# A minibinder against a Hymenobacter outer membrane protein

Target, a Hymenobacter outer membrane protein or one domain of it: MAEVLALLRQNPQLRLAVQGHTDNVGTAARNQQLSDDRASAVVTELTQAGIAAGRLQTAGFGQTKPLADNSTEEGRAKNRRVELVKL

Starting binder: SNEFTFRFKIDFFFDVTEEELEKLIEELLEEGRLEDKEYAEKLIKRFKKALKKGKKVQVFILYREDEDEEEPRPVLLGLLITDKEEEEEEEN

Structure prediction before any mutation:
């Protein structure tokens, strides 16, 4: 819980892009929407915890940036993720 | 990606009851992972409010997954609240 918040609180000038990703199950359009919603939900929790909204941006990439092989459940689980990228 | 990327797995839990959410919070407090009881109380209030408005509520957990770590550590507990779109399947 506190690790992400601690990072942001300890580094007041830090700005992050919150990037959502899915595996390849379902349609690309649906997965784009899911990844957008996931990124937004994470930002909502961070702002509810006191992080200024201007420090955070959201982006959804759907299934377009796989980290691992979608042909296995292990790989799909790794692709279902959120990444925080320094701006 | 670059070295400024922090990667977290995300799990969603569907159809979570208030009682199940409270149990999850209690377990995280027991493990010392949830240090902010005020945040937890606000989370429960948001959960109840969303259900009262008839919205769809999922509970999510972010896990830090380092390359060398076998057991991921929970780092954020939160809510995904959507208007009852009752869209298709929501697991992907």
């Amino acid at each position: 819980m506190a690790e992400v918040l601690a990072l942001l609180r300890q580094n007041p000038q830090l700005r992050l892009a919150v990037q959502g990703h899915t595996d390849n199950v379902g349609t690309a359009a649906r997965n784009q929407q899911l990844s957008d919603d996931r990124a937004s939900a994470v930002v909502t929790e961070l702002t509810q915890a006191g992080i200024a909204a201007g420090r955070l941006q959201t982006a959804g990439f759907g299934q377009t940036k796989p980290l691992a092989d979608n042909s296995t459940e292990e790989g799909r689980a790794k692709n279902r993720r959120v990444e925080l990228v320094k701006l | 990606s670059n070295e400024f990327t922090f990667r977290f797995k995300i799990d969603f839990f569907f159809d979570v009851t208030e009682e199940e959410l409270e149990k999850l919070i209690e377990e995280l407090l027991e493990e010392g992972r949830l240090e902010d009881k005020e945040y937890a109380e606000k989370l429960i209030k948001r959960f109840k409010k969303a259900l009262k408005k008839g919205k769809k509520v999922q509970v999510f957990i972010l896990y830090r997954e380092d390359e060398d770590e076998e057991e991921p550590r929970p780092v954020l507990l939160g809510l995904l609240i959507t208007d009852k779109e009752e869209e298709e399947e929501e697991e992907n």

## The site

The binder's first strand paired with the target backbone at Arg80, Val82, Leu84 and Lys86. Its other strands lay against the target helix bearing Ala41, Val42 and Glu45. A binder loop met the target's N-terminus, and the binder's tail reached target Val25, Asn31 and Leu34.

All structures and binding effects described here came from a prediction model, and none was measured. Each mutant was compared with the parent, the best design up to that point.

## The binder's tail and sheet

Arg64Asn with Glu91Asn was predicted to be beneficial, and this mutant became the parent. Position 64 gave up a salt bridge with target Glu3. Asn91 grazed target Asp23, Arg38 and Arg80, where glutamate had made no lasting contact, and the binder's Glu90 backbone gained a hydrogen bond to Arg38. A better-seated tail may have outweighed the lost bridge.

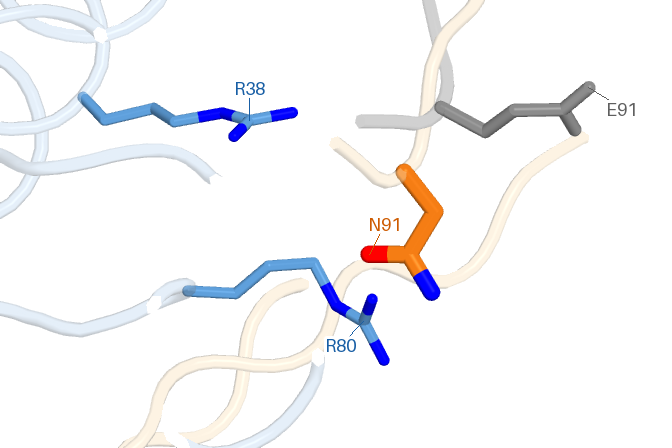
Glu91Asn near target Arg38 and Arg80, with the old side chain gray, the new one orange and target residues blue. Here and below, any dashes link polar atoms that lie close in one sampled model; the text follows the consensus of the predictions, so the two can differ.

The mutant combining Arg7Gly, Phe60Gln and Leu62Ala was far less likely to bind, by the model, which could not place it reliably. Arg7 had formed a salt bridge with target Glu83, Phe60 had covered target Ala41, Val42 and Glu45, and Leu62 had touched Val42 and Val82. Losing nonpolar bulk or putting flexible glycine in a strand could each have been costly.

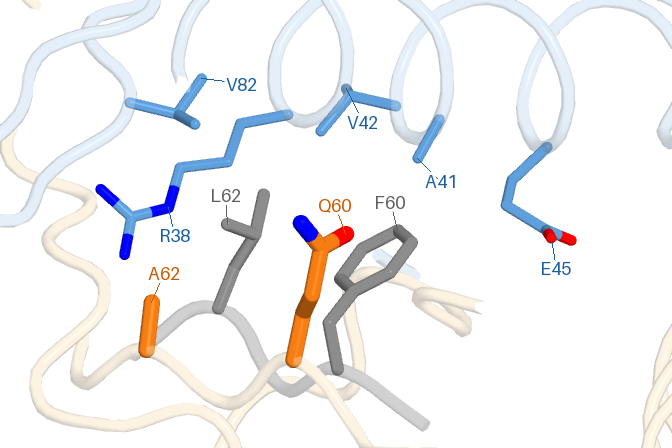
Phe60Gln and Leu62Ala with target Arg38, Ala41, Val42, Glu45 and Val82.

Ile10Val with Asn92Gln scored below the parent. Val10 kept isoleucine's contacts, but Gln92 lost the hydrogen bonds to target Asn31 and the Val25 backbone, and binder Glu90 released target Arg38. The longer amide probably fitted this polar site less well.

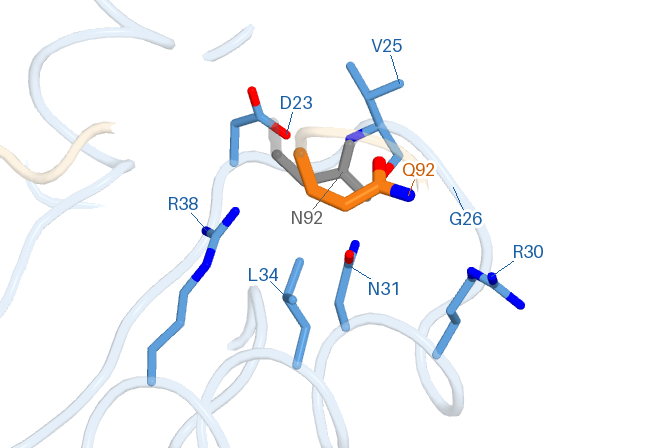
Asn92Gln among target Asp23, Val25, Gly26, Arg30, Asn31, Leu34 and Arg38.

Phe8Arg, Gly78Tyr and Leu79Val together underperformed badly in silico, leaving no trustworthy pose. Phe8 had rested on target Val4 and Leu84, an unpromising place for a charge. Gly78 had lain near target Glu45, which the Leu79 backbone bonded, so crowding there was also possible.

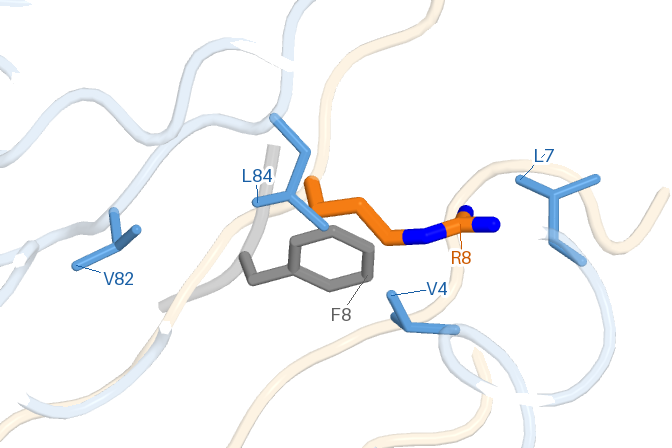
Phe8Arg beside target Val4, Leu7, Val82 and Leu84.

## The paired strand and its flanks

Predicted affinity was higher with Ile10Trp and Glu69Pro, and both edits were carried forward. Isoleucine had leaned on target Arg81 and Val82. Tryptophan also reached target Gly20, Arg38, Val42 and Arg80 and hydrogen-bonded to the His21 backbone, although its backbone pairing with Arg80 lapsed. Position 69 stayed clear of the target, so the broad indole ring was the likelier source of the gain.

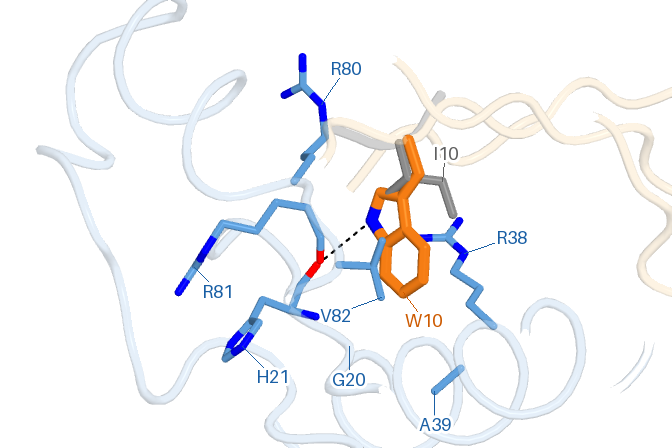
Ile10Trp among target Gly20, His21, Arg38, Ala39, Arg80, Arg81 and Val82.

Pro74Lys with Asn91Glu was predicted to be deleterious. In the parent, the backbones of Pro74 and Asn91 had bonded to target Met1 and Arg80, respectively. Neither replacement held a stable contact, suggesting that both flanks had loosened.

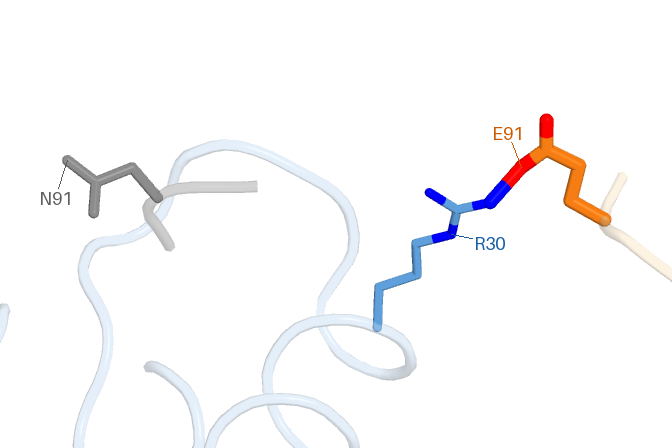
Asn91Glu and target Arg30, with the old binder laid onto the new pose.

The Phe6Asp and Tyr39Phe mutant scored far below the parent. Asp6 still paired with the backbone of target Leu84 but lost the ring's packing against Leu7 and Leu84, leaving a carboxylate by a nonpolar patch. Phe39 lacked the hydroxyl that had bonded target Glu45. Binder Trp10 also lost target Gly20 and His21.

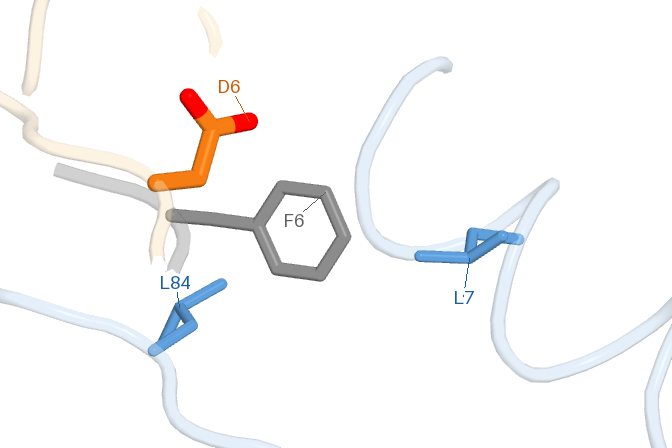
Phe6Asp beside target Leu7 and Leu84.

Predicted affinity was much lower for Phe8Leu with Asn91Glu and Asn92Asp. Leu8 kept its backbone pairing and touched target Leu84, but no longer covered Val4 or Val82. Both acidic tail residues disengaged, giving up target Val25, Asn31, Leu34, Arg38 and Arg80. Either region could have driven the decline.

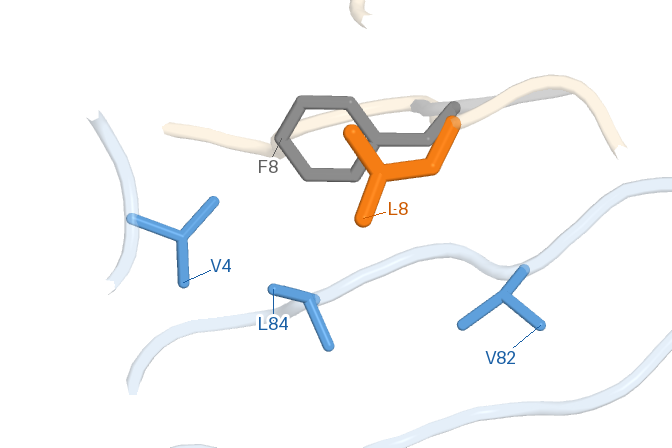
Phe8Leu with target Val4, Val82 and Leu84.

Phe8Tyr with Pro74His was also far less likely to bind, by the model. His74 kept the bond to target Met1 and added contact with Ala2. Tyr8 retained target Val4 and Leu84 but stopped packing against Val82, while binder Trp10 lost target Gly20 and His21. The hydroxyl may have suited this nonpolar site poorly, though these modest shifts did not fully explain so large a drop.

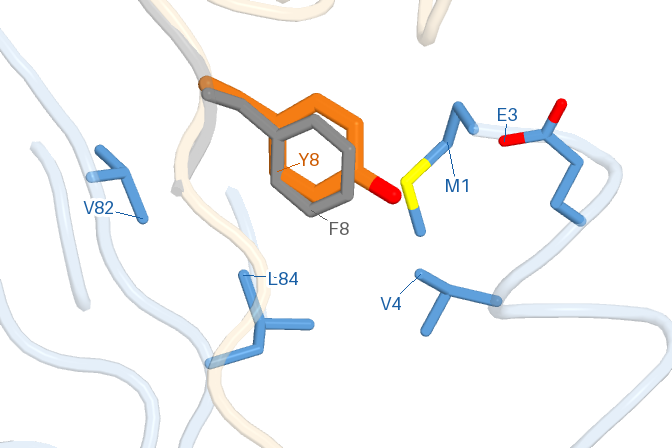
Phe8Tyr with target Met1, Glu3, Val4, Val82 and Leu84.

## The nonpolar center and helix contacts

Leu62Phe, Leu79Met and Leu80Phe strongly underperformed in silico, and the model found no convincing arrangement. Leu62 had sat against target Val42 and Val82, Leu80 against Asp37 and Ala41, and the Leu79 backbone had bonded Glu45. The rings may have been too bulky for this close-packed face.

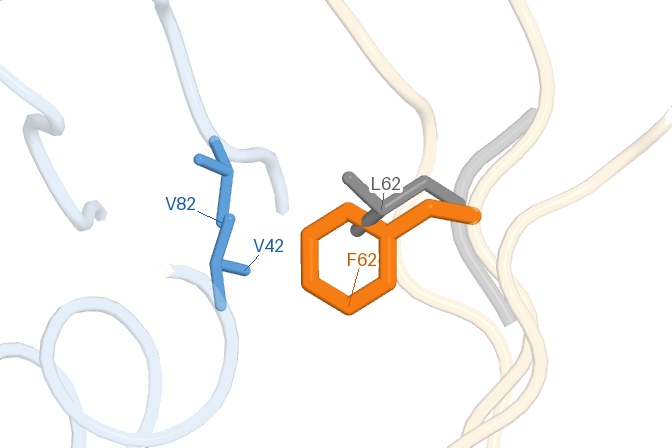
Leu62Phe beside target Val42 and Val82.

Phe6Met, Phe8Val and Lys9Val together were predicted to be highly deleterious. The strand stayed paired, but Met6 lost target Leu7, and Val8 lost target Val4 and Leu84. Position 9 only brushed the target before and after. Thinner nonpolar coverage, along with binder Trp10 losing target Gly20 and His21, offered a plausible explanation.

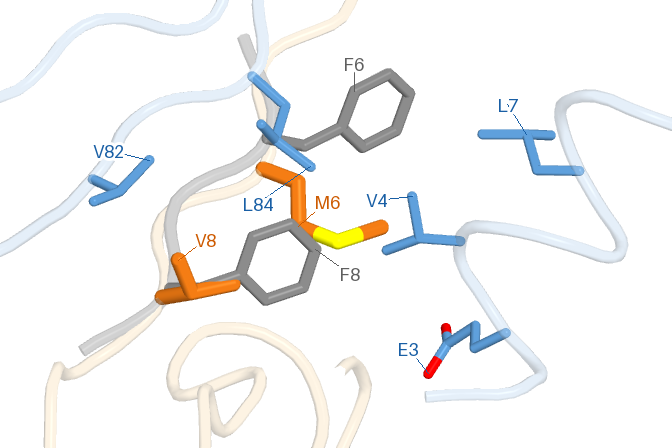
Phe6Met and Phe8Val with target Glu3, Val4, Leu7, Val82 and Leu84.

Tyr39Glu with Asn64Lys was predicted to be neutral, and the parent was retained. Glu39 abandoned tyrosine's contacts with target Glu45 and Ala49, while Lys64 turned a hydrogen bond with target Glu3 into a salt bridge. The effects may have cancelled, or both positions may have mattered little.

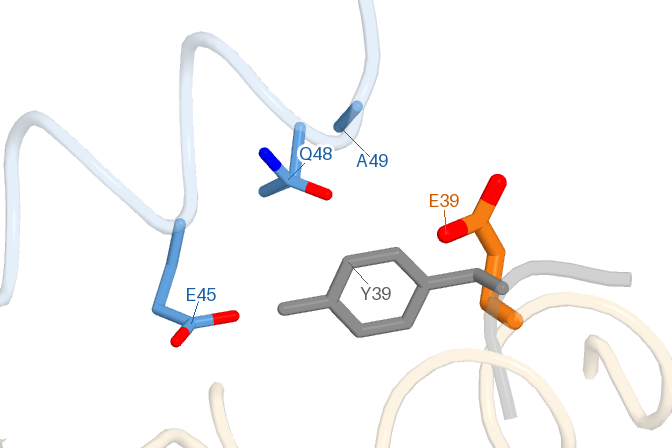
Tyr39Glu near target Glu45, Gln48 and Ala49.

## The first strand and the loop at the target's N-terminus

The mutant bearing Phe6Leu, Phe12Pro and Pro74Lys outperformed the parent in silico and replaced it. Leu6 kept only its backbone pairing with target Leu84, Pro12 left target Arg38, and Lys74 traded target Met1 for Ala2. Binder Trp10 exchanged its Gly20 and His21 contacts for backbone pairing with target Arg80, while binder Asn91 and Asn92 gained hydrogen bonds to target Arg80 and Asp23. The benefit may therefore have come from reseating the strand and tail. No single edit could be credited, and Pro74Lys had earlier appeared in a lower-scoring mutant.

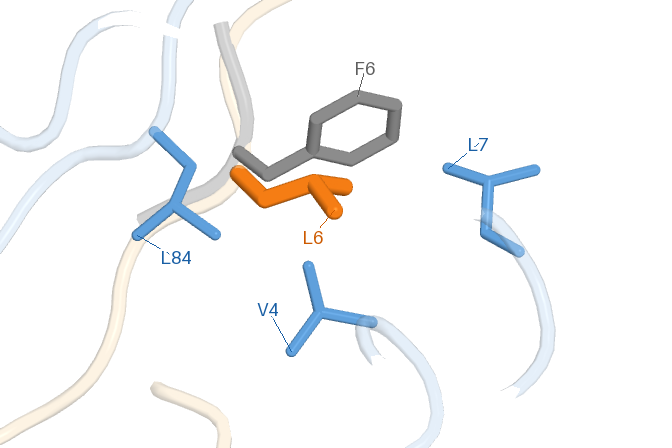
Phe6Leu with target Val4, Leu7 and Leu84.

Phe13Tyr with Arg73Pro scored below this new parent. Neither ring at position 13 engaged the target. Pro73 lost arginine's contact with target Glu3, and binder Glu67 came close to that same acid, suggesting a less favorable charge balance.

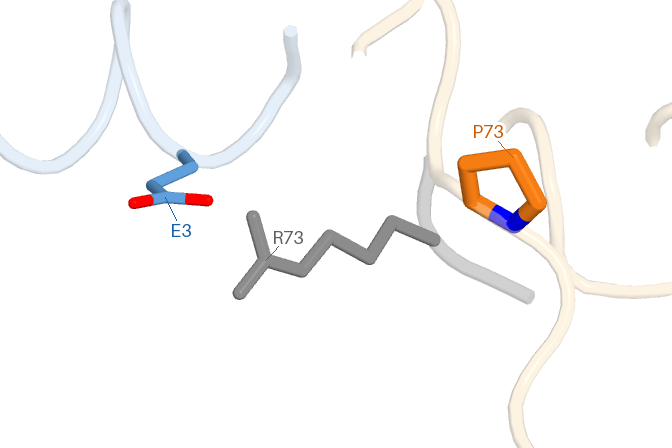
Arg73Pro near target Glu3.

Predicted affinity fell sharply with Leu6Tyr and Phe8Asn. Tyr6 lay against target Val4 and Leu84, which Phe8 had covered, and Asn8 merely grazed target Arg80. Backbone pairing with target Arg80, Val82 and Leu84 disappeared, suggesting that the strand had slipped out of alignment.

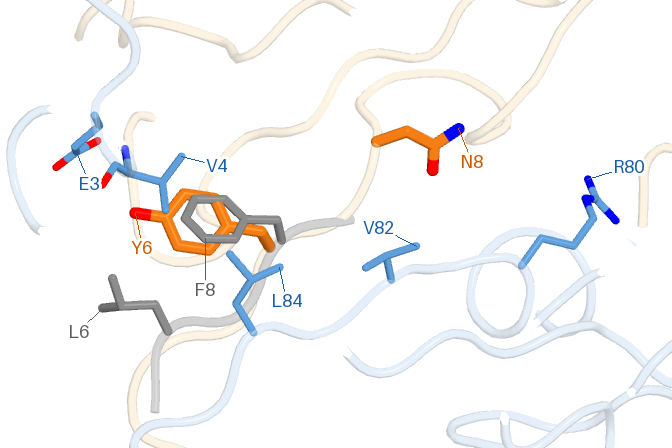
Leu6Tyr and Phe8Asn with target Glu3, Val4, Arg80, Val82 and Leu84, the old binder laid onto the new pose.

Leu6Trp, Gly78Asn and Asn92Glu made binding far less likely, by the model, and yielded no dependable complex. Leu6 had paired with target Leu84, Gly78 had skirted Glu45, and Asn92 had bonded Asp23, Val25 and Asn31. Added bulk at 6 or 78, or an acid near target Asp23, could have been responsible.

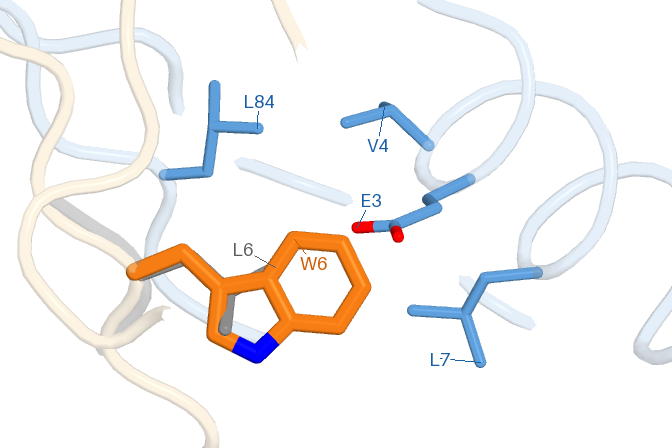
Leu6Trp with target Glu3, Val4, Leu7 and Leu84.

## The complete interface

The best design carried Phe6Leu, Ile10Trp, Phe12Pro, Arg64Asn, Glu69Pro, Pro74Lys and Glu91Asn. It scored far above the starting binder, and its interface was predicted with confidence.

Final binder: SNEFTLRFKWDPFFDVTEEELEKLIEELLEEGRLEDKEYAEKLIKRFKKALKKGKKVQVFILYNEDEDPEEPRKVLLGLLITDKEEEEEENN

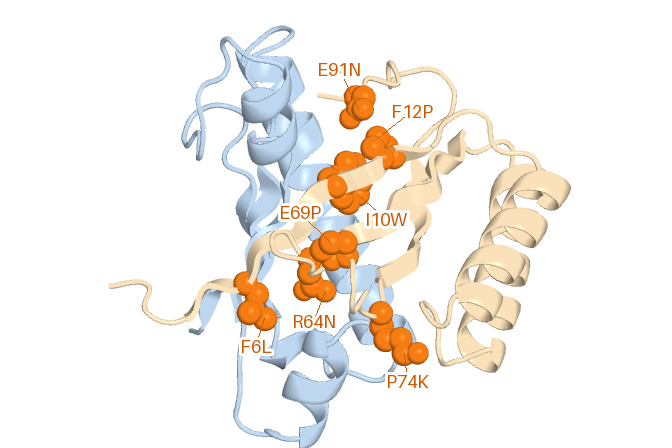
The final complex, with the target pale blue, the binder pale orange and side chains that differ from the start as orange spheres.

## What the target favored

The predictions favored a binder strand paired with target Arg80, Val82, Leu84 and Lys86. Along it, they preferred Phe8 over target Val4 and Leu84, a large aromatic Trp10 by target Arg38 and Val82, and leucine or phenylalanine at position 6. Arg7 supplied a salt bridge to target Glu83. Against the target helix, the best designs kept nonpolar Phe60, Leu62 and Leu80, with glycine at 78. At the flanks, they had neutral asparagines at 91 and 92 for hydrogen bonding, and Arg73 beside target Glu3. Positions 39 and 64 appeared more tolerant.

Because edits always came in groups, the cautions applied to combinations. The predictions disfavored mutants that replaced Phe8, put aspartate or a larger ring at 6, resized the side chains facing the target helix, or placed acids at 91 and 92.